Mutating an antibody Fv against a bacterial PIN domain-containing protein

Target sequence: MASKKQQLELFKKEKEEIYCIDASSIINLFRHSGLRYSPYPEDIFPGLWEKLEKLIKTGRLISLSHNTVLKEVRERDDEAKKWCEKHKKIFKDIDDCQISKIEDIKTQYSKRHWEAEINRKGREWADPWVIALAICEEALIISDEKNAPDRIPYIANHFGITTLNLMDFFRKIGLRLK

Starting VH and VL, numbered sequentially along each chain: VH: EVQLVQSGPELKKPGASVKVSCKASGYTSTAYNMNWVRQAPGQGLEWMGWIEIALGKPTYADDFKGRFVFSLDTSVSTAYLQISSLKAEDTAVYYCERRGRVYNWGQGTLVTVSS VL: DIQVTQSPSSLSASVGDRVTITCITSTDINYYLNWYQQKPGKVPKLLISGAINLQPGVPSRFSGSGSGTDFTLTISSLQPEDVATYYCLQDWQVPWTFGQGTKVEIK

Predicted complex (target, then binder):
């Protein structure tokens, strides 16, 4: 009992950051734009993959519904698909907290953009739900999207949630080339 | 439940410096931005900028680029606003504010600059 | 910078009156407008986010409407505890800008 309460006090002081990653950023771990080859081969970047494994094991890397991510990833990259299948536990289902945030998030999108994405992707358009998950889990968002209207970083800023691109994420987790 | 507790009032002479602190207590996350807002006596609210707690990266409104510096000490969950070369027109209440799941405001810090 | 023009600068109304406060922006800001209440001697409190989204714990007599450039905060039946200065804030583009405030008093 006392040990558990003391551990909770330590976690408040040393709260380990939680990272919420979108599908395109997962794909970018395995494929650079316009290239077939991995930008971070495991034999050259073992430190990156070790840090990612540690984040996954400790519940600090999360994403939204692997079905949505897997569909987008399957269409774009086989290695990313394999990785997602290996790490299914990072993918969270929609919950009551996220539902309670979604209407606020919807108003931050232009009506034109919202309707276009719903028509194109329907229930598989994950962006608003990635933001909702990050708010509810108090997580940093990992996304390579530009900070522009209707994009994840721009919407997240309204809610005061920081978005990291992949390079910022690597720096944040202490990645070094060795 | 997060609370933002600011340092006490300051009385300074023109040309001096001041450092206002804003300590987050309770459960806190580095995912949030910390905003700074100014309110001169009898005047309205003025957004000064924010600092990204995770990266330590500040963003300033144009009128606050220069003499105003946002900084962090994450070891004690504290954000700082430093104002150098104080002028009489810097007399104001300075608020820290964070957004996220619930919007929280600090209680404000009155900085008075008089000769 | 986006200019935010708030009107009126002050108003006086009776308990039970419908009160309307307007903010007009110099450019289209979609729904990126927030409404704050600051009671005398107190810190500001968020009432409405995203132009229309009532915050938890805020009485239902408060509502927000509008988009684009024209925004309205409405108090459907003014109560004594609503005596305050009300501010709008655009958070579409940095720098974020507040309106100059509307002081609401009871007759």
């Amino acid at each position: 009992m006392a040990s558990k309460k003391q551990q909770l006090e330590l976690f408040k002081k040393e709260k380990e950051e939680i990272y919420c990653i979108d599908a395109s950023s997962i794909i970018n771990l395995f494929r650079h734009s316009g290239l077939r080859y991995s930008p971070y081969p495991e034999d050259i970047f073992p430190g990156l993959w070790e840090k990612l494994e540690k984040l996954i094991k400790t519940g600090r890397l999360i994403s939204l519904s692997h079905n949505t991510v897997l569909k987008e990833v399957r269409e774009r990259d086989d290695e990313a698909k394999k990785w997602c299948e290996k790490h299914k536990k990072i993918f969270k289902d929609i919950d009551d907290c996220q539902i309670s945030k979604i209407e606020d998030i919807k108003t931050q999108y232009s009506k034109r953009h919202w309707e276009a994405e719903i028509n194109r992707k329907g229930r598989e358009w994950a962006d608003p739900w990635v933001i909702a998950l990050a708010i509810c889990e108090e997580a940093l968002i990992i996304s390579d999207e530009k900070n522009a209207p209707d994009r994840i970083p721009y919407i997240a800023n309204h809610f005061g949630i920081t978005t990291l691109n992949l390079m910022d994420f690597f720096r944040k987790i202490g990645l070094r080339l060795k | 439940e997060v609370q933002l507790v600011q340092s006490g009032p300051e009385l300074k002479k023109p040309g001096a410096s001041v450092k206002v602190s804003c300590k987050a207590s309770g459960y806190t996350s580095t995912a949030y931005n910390m905003n700074w807002v100014r309110q001169a006596p009898g005047q309205g609210l003025e957004w000064m900028g924010w600092i990204e707690i995770a990266l330590g990266k500040p963003t300033y409104a144009d009128d606050f680029k220069g003499r105003f510096v946002f900084s962090l000490d994450t070891s004690v969950s504290t954000a700082y606003l430093q104002i150098s070369s104080l002028k009489a027109e810097d007399t104001a209440v300075y608020y820290c504010e964070r957004r996220g799941r619930v919007y929280n405001w600090g209680q404000g810090t009155l900085v008075t600059v008089s000769s | 910078d986006i200019q935010v023009t708030q009107s009126p600068s002050s108003l006086s109304a009776s308990v039970g009156d419908r009160v309307t406060i307007t903010c007009i922006t110099s450019t289209d800001i979609n729904y990126y407008l927030n409404w704050y209440q600051q009671k005398p001697g107190k810190v500001p409190k968020l009432l409405i986010s995203g132009a229309i989204n009532l915050q938890p714990g805020v009485p239902s007599r408060f509502s927000g409407s509008g988009s684009g450039t024209d925004f309205t905060l409405t108090i459907s039946s003014l109560q004594p505890e609503d005596v305050a200065t009300y501010y709008c804030l655009q958070d579409w583009q940095v720098p974020w800008t507040f309106g100059q405030g509307t002081k609401v008093e009871i007759k």

All structures and binding outcomes here were computed, not measured.

The first variant combined VH R101Q with VL Y31K and Y32M. VH R101 hydrogen-bonded to the backbone of target C136, VL Y31 touched target T107, and VL Y32 lay against target Q108, Y154 and H158. Predicted binding was essentially unaffected, and the starting design remained the template. The glutamine kept the C136 bond and reached I135, while the methionine retained only Q108. Gains and losses may have cancelled.

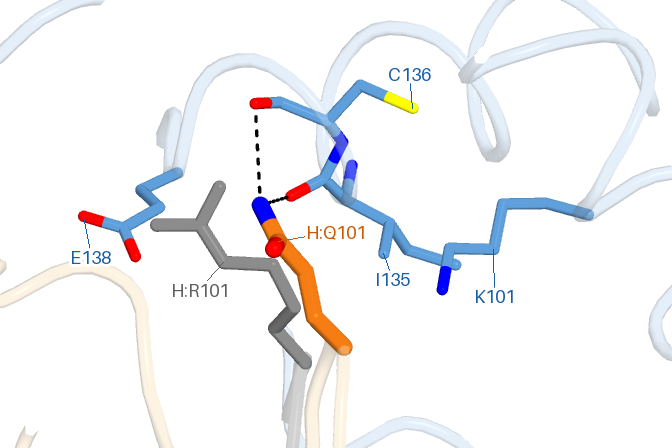
VH R101Q near target K101, I135, C136 and E138, with the old side chain gray, the new one orange and target residues blue. In every panel, a dashed line is a polar contact in that particular model; some don't hold up in repeat predictions, and the text doesn't count them.

Next came VH Y32H and W50I. The tyrosine rested against target E138 and I161, and the tryptophan grazed N157. This variant underperformed the template in the prediction and was dropped. The histidine kept both contacts, but the isoleucine had no steady partner, and VH A31 lost its backbone pairing with target T162, which may have loosened CDR-H1.

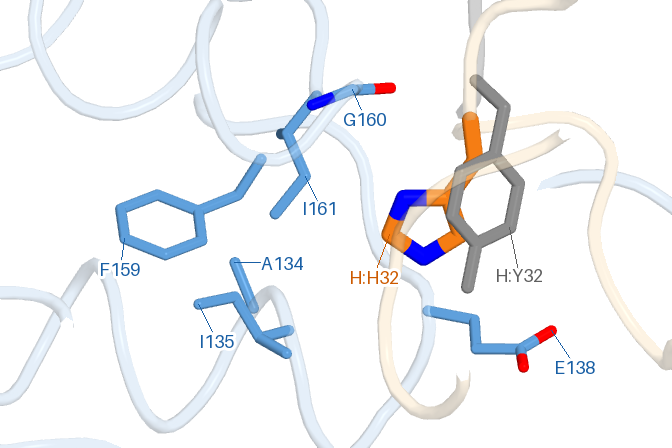
VH Y32H among target I135, E138, F159, G160 and I161.

VH N33D was paired with VH Y103V. N33 hydrogen-bonded to target G160 and T162, while Y103 only brushed H158. Modelled binding trailed the template's by a wide margin, and no reliable pose emerged. Aspartate lacks asparagine's side-chain donor and adds a charge, a possible cause that could not be separated from the valine.

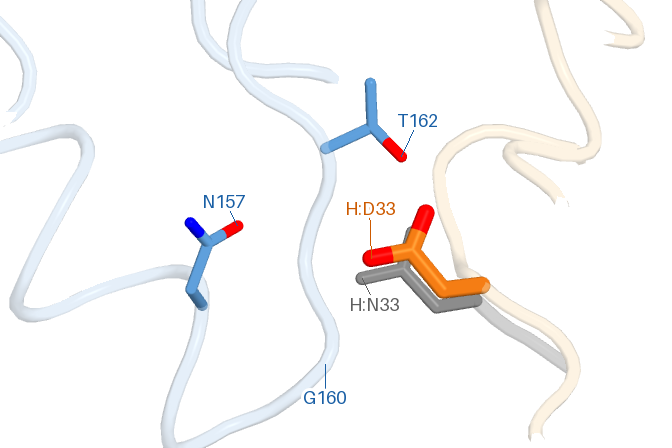
VH N33D, laid onto the earlier design's pose, near target N157, G160 and T162.

VH A31G and VL Y31I followed. The alanine sat against target A139 and L140 and bonded to T162 through its backbone, and the tyrosine touched T107. Predicted binding was sharply down, and the complex could not be placed with confidence. Glycine may have removed useful packing and made CDR-H1 too flexible, though the isoleucine could have contributed.

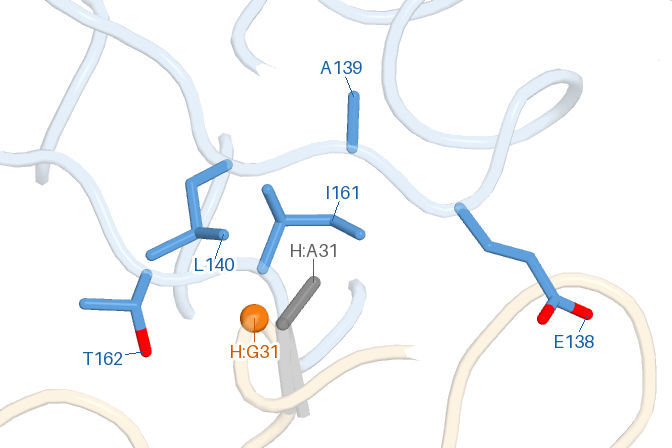
VH A31G near target A139, L140 and T162.

Another variant carried VH T30N with VL S49Y and D91N. VH T30 hydrogen-bonded to target E17, VL D91 did so to H158, and framework VL S49 skimmed D104. Against the template, computed binding was far weaker. Yet VH N30 kept E17, VL Y49 bonded to D104, and VL N91 still reached H158, now through its backbone. The contacts did not explain so large a loss.

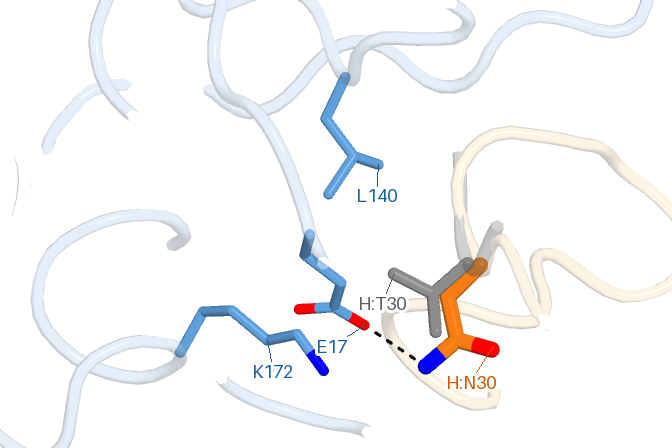
VH T30N near target E17, L140 and K172.

VH T28S, Y32H and E52Q were then tried together. T28 grazed target K15, Y32 lay against E138 and I161, and E52 hardly reached T162. Predicted binding came out stronger, and this variant became the template. The serine had no steady contact and the histidine kept only E138, but Q52 settled against T162, and VH N33 and W50 engaged target N157. A neutral amide may suit this uncharged patch better than glutamate, although E52Q was never tested alone.

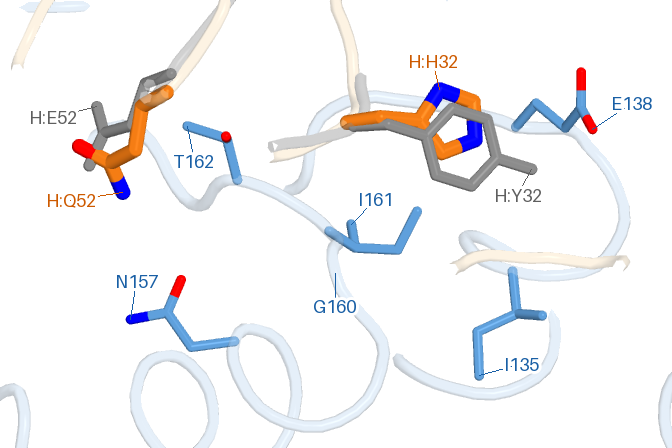
VH Y32H and E52Q near target E138, N157, I161 and T162.

On this template, the reversion VH H32Y was combined with VL Y31R. The histidine touched target E138, and the VL tyrosine touched T107. Predicted binding was better, so both mutations were carried forward. The restored tyrosine regained I161, plausibly because its larger ring covers that hydrophobic side chain. The arginine only brushed T107 and Q108, and VH Q52 and L55 slipped off T162, so the contacts explained the gain only partly.

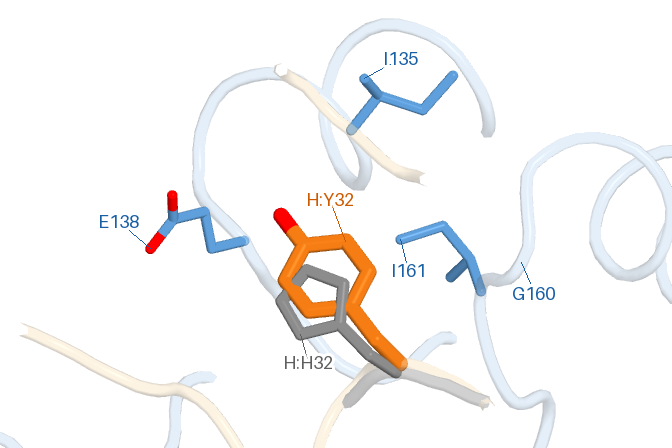
VH H32Y near target I135, E138, G160 and I161.

VH G26L, Y27R and A31E altered CDR-H1. G26 had no steady partner, Y27 lay against target K13, and A31 still met A139, L140 and T162. The variant was predicted to underperform the template badly and gave no dependable pose. Arginine beside K13 could be repelled, and glutamate seemed too large and charged for the alanine's site. Both variants that replaced VH A31 fared poorly, though each carried other mutations.

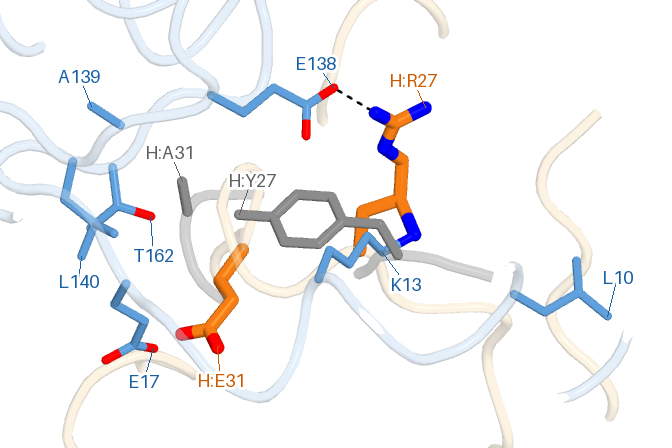
VH A31E and Y27R near target K13, E17, A139, L140 and T162.

The next variant held VH N33T, R99E and R101K. N33 bonded to target G160 and T162, and the arginines bonded to the backbones of H158 and C136, respectively. Modelled binding fell far behind the template's. T33 kept only the G160 backbone pairing, both arginine bonds vanished, and VH G100 lost its bond to target F159. Glutamate cannot donate to a backbone carbonyl and lysine offers fewer donor geometries than arginine, so CDR-H3 probably lost its anchors.

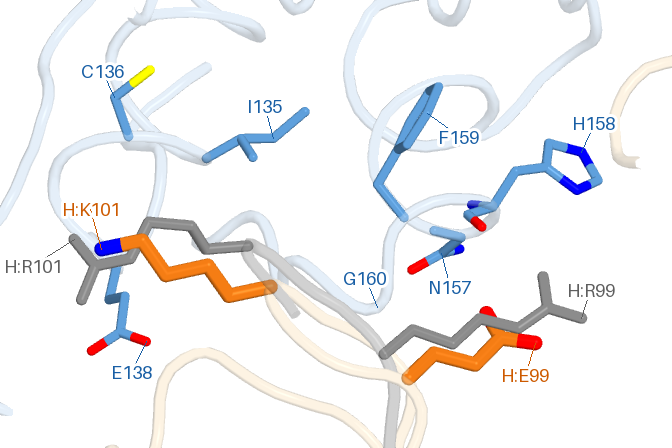
VH R101K and R99E near target C136, E138, H158 and F159.

VH A54G and V102Y were combined with VL W92Y. VH A54 touched target L140, VH V102 had no steady contact, and VL W92 lay against P149 and Y154. Predicted binding was flat, and the template was kept. The glycine traded L140 for a backbone bond to K172, VH Y102 grazed E138, and VL Y92 preserved a backbone bond to Y154. That bond needs no particular side chain, which may explain the tolerance.

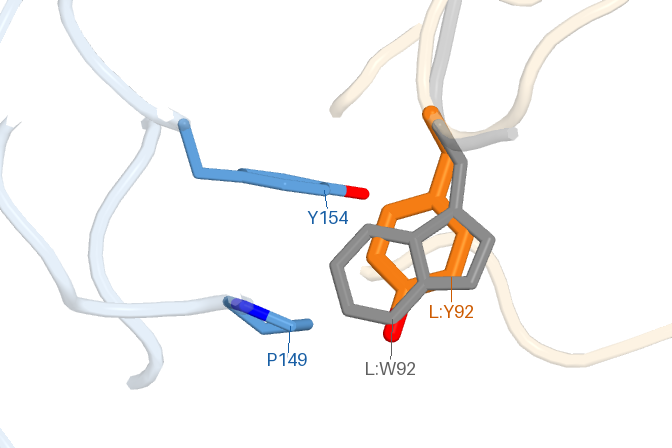
VL W92Y beside target P149 and Y154.

VL I29V, N53R and W92Y came next. I29 had no lasting target contact, N53 touched target D104 and bonded to T107, and W92 met P149 and Y154. In the model, variant and template were about equivalent, so nothing was adopted. The valine stayed clear of the target, and the tyrosine kept the tryptophan's contacts. The arginine formed a salt bridge with D104 and bonded to Q108, but the cost of desolvating these charges may have offset the benefit.

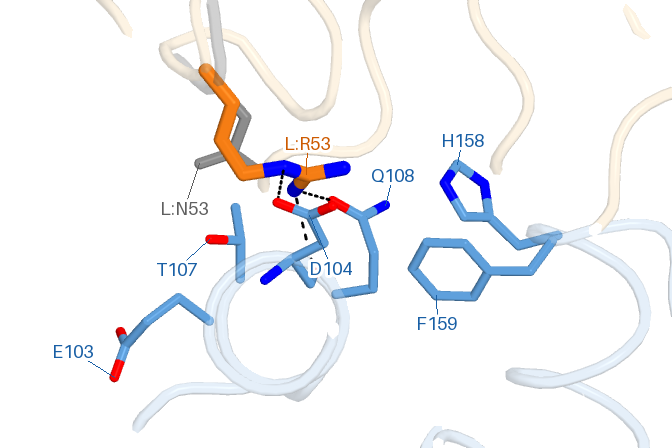
VL N53R near target D104, T107 and Q108.

VH G100L was tested with VL Y32F and W92Y. VH G100 paired with the backbone of target F159. VL Y32 lay against Q108, Y154 and H158 and bonded to the Q108 backbone, while VL W92 met P149 and Y154. Computed binding came out stronger, making this the new template. The leucine kept the backbone pairing and added packing against E138 and I161. The phenylalanine lost the hydrogen bond but kept the ring contacts, and VL Y92 held Y154. Since W92Y had appeared in variants with unchanged predictions, leucine filling empty space was a likely contributor, though not isolated.

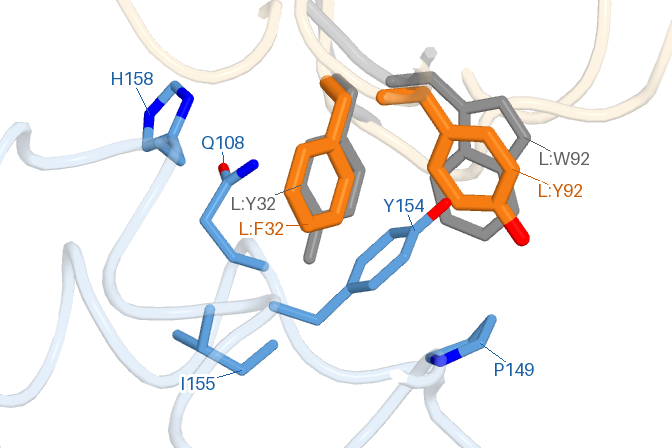
VL Y32F and W92Y near target Q108, P149, Y154 and H158.

VH Y32F, R99E and Y103I followed. Y32 now bonded through its backbone to target T162, R99 bonded to the H158 backbone and lay along F159 and G160, and Y103 brushed H158 and F159. Predicted binding was much worse, with no trustworthy pose. Both variants containing R99E thus fell steeply, suggesting that acid is unwelcome there, although both also altered other positions.

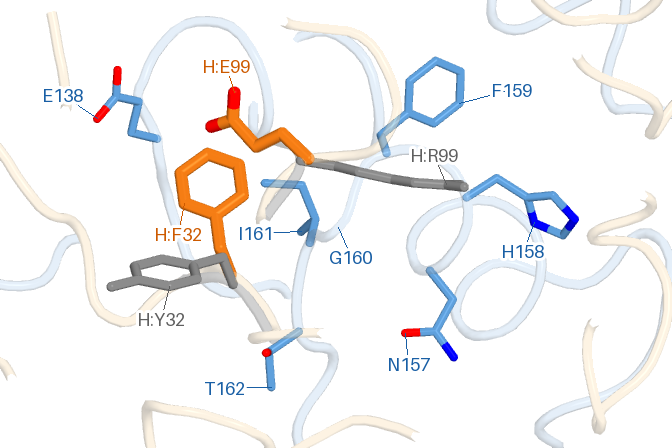
VH Y32F and R99E near target E138, H158, F159 and T162.

VH T30S was joined by VL R31N and N53E. VH T30 bonded to target E17, VL R31 touched T107 and bonded to Q108, and VL N53 met D104 and T107. The variant underperformed the template in the prediction and was set aside. The serine kept E17, and the asparagine held T107 but lost Q108. The glutamate sat close to the likewise negative D104, so repulsion was a plausible cause.

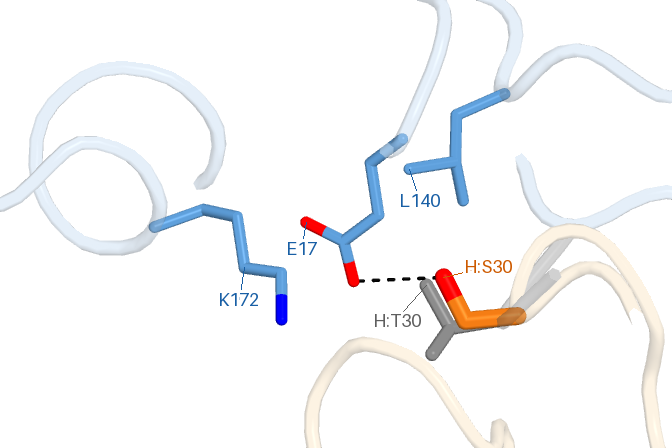
VH T30S near target E17, L140 and K172.

The best design carried VH T28S, E52Q and G100L with VL Y31R, Y32F and W92Y. It had a confidently modelled interface and was predicted to bind far better than the start.

Final sequences: VH: EVQLVQSGPELKKPGASVKVSCKASGYSSTAYNMNWVRQAPGQGLEWMGWIQIALGKPTYADDFKGRFVFSLDTSVSTAYLQISSLKAEDTAVYYCERRLRVYNWGQGTLVTVSS VL: DIQVTQSPSSLSASVGDRVTITCITSTDINRFLNWYQQKPGKVPKLLISGAINLQPGVPSRFSGSGSGTDFTLTISSLQPEDVATYYCLQDYQVPWTFGQGTKVEIK

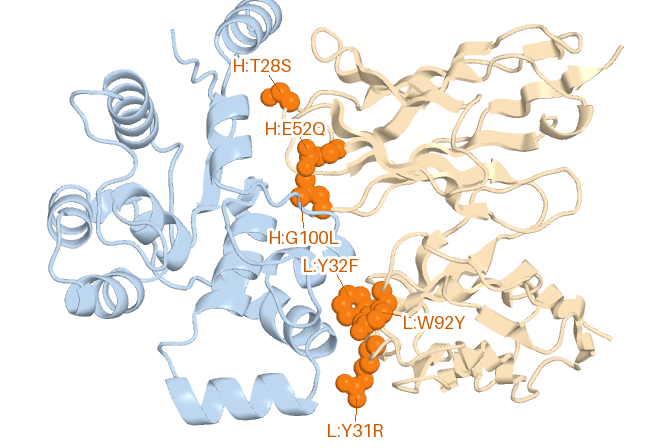
The final complex, with the target pale blue, the binder pale orange and side chains differing from the start as orange spheres.

The predictions favored a binder that hydrogen-bonds along the backbone of target H158 to T162 and covers the neighbouring hydrophobic residues. On VH, that meant a small alanine at position 31 against A139 and L140, tyrosine at 32, asparagine at 33, neutral glutamine at 52 beside T162, and leucine at 100 over I161. Arginines at VH 99 and 101 supplied donors to the H158 and C136 backbones, while VH R98 and K57 formed salt bridges with target E138 and D168.

On VL, the predictions favored aromatic rings at 32 and 92 against target Y154, aspartate at 91 for H158, arginine at 31 near T107 and Q108, and asparagine or arginine at 53 facing D104. They disfavored variants with acids at VH 31, 33 or 99 or VL 53, glycine at VH 31, or isoleucine at VH 50. Because mutations were always tested in groups, each of these preferences remained an inference.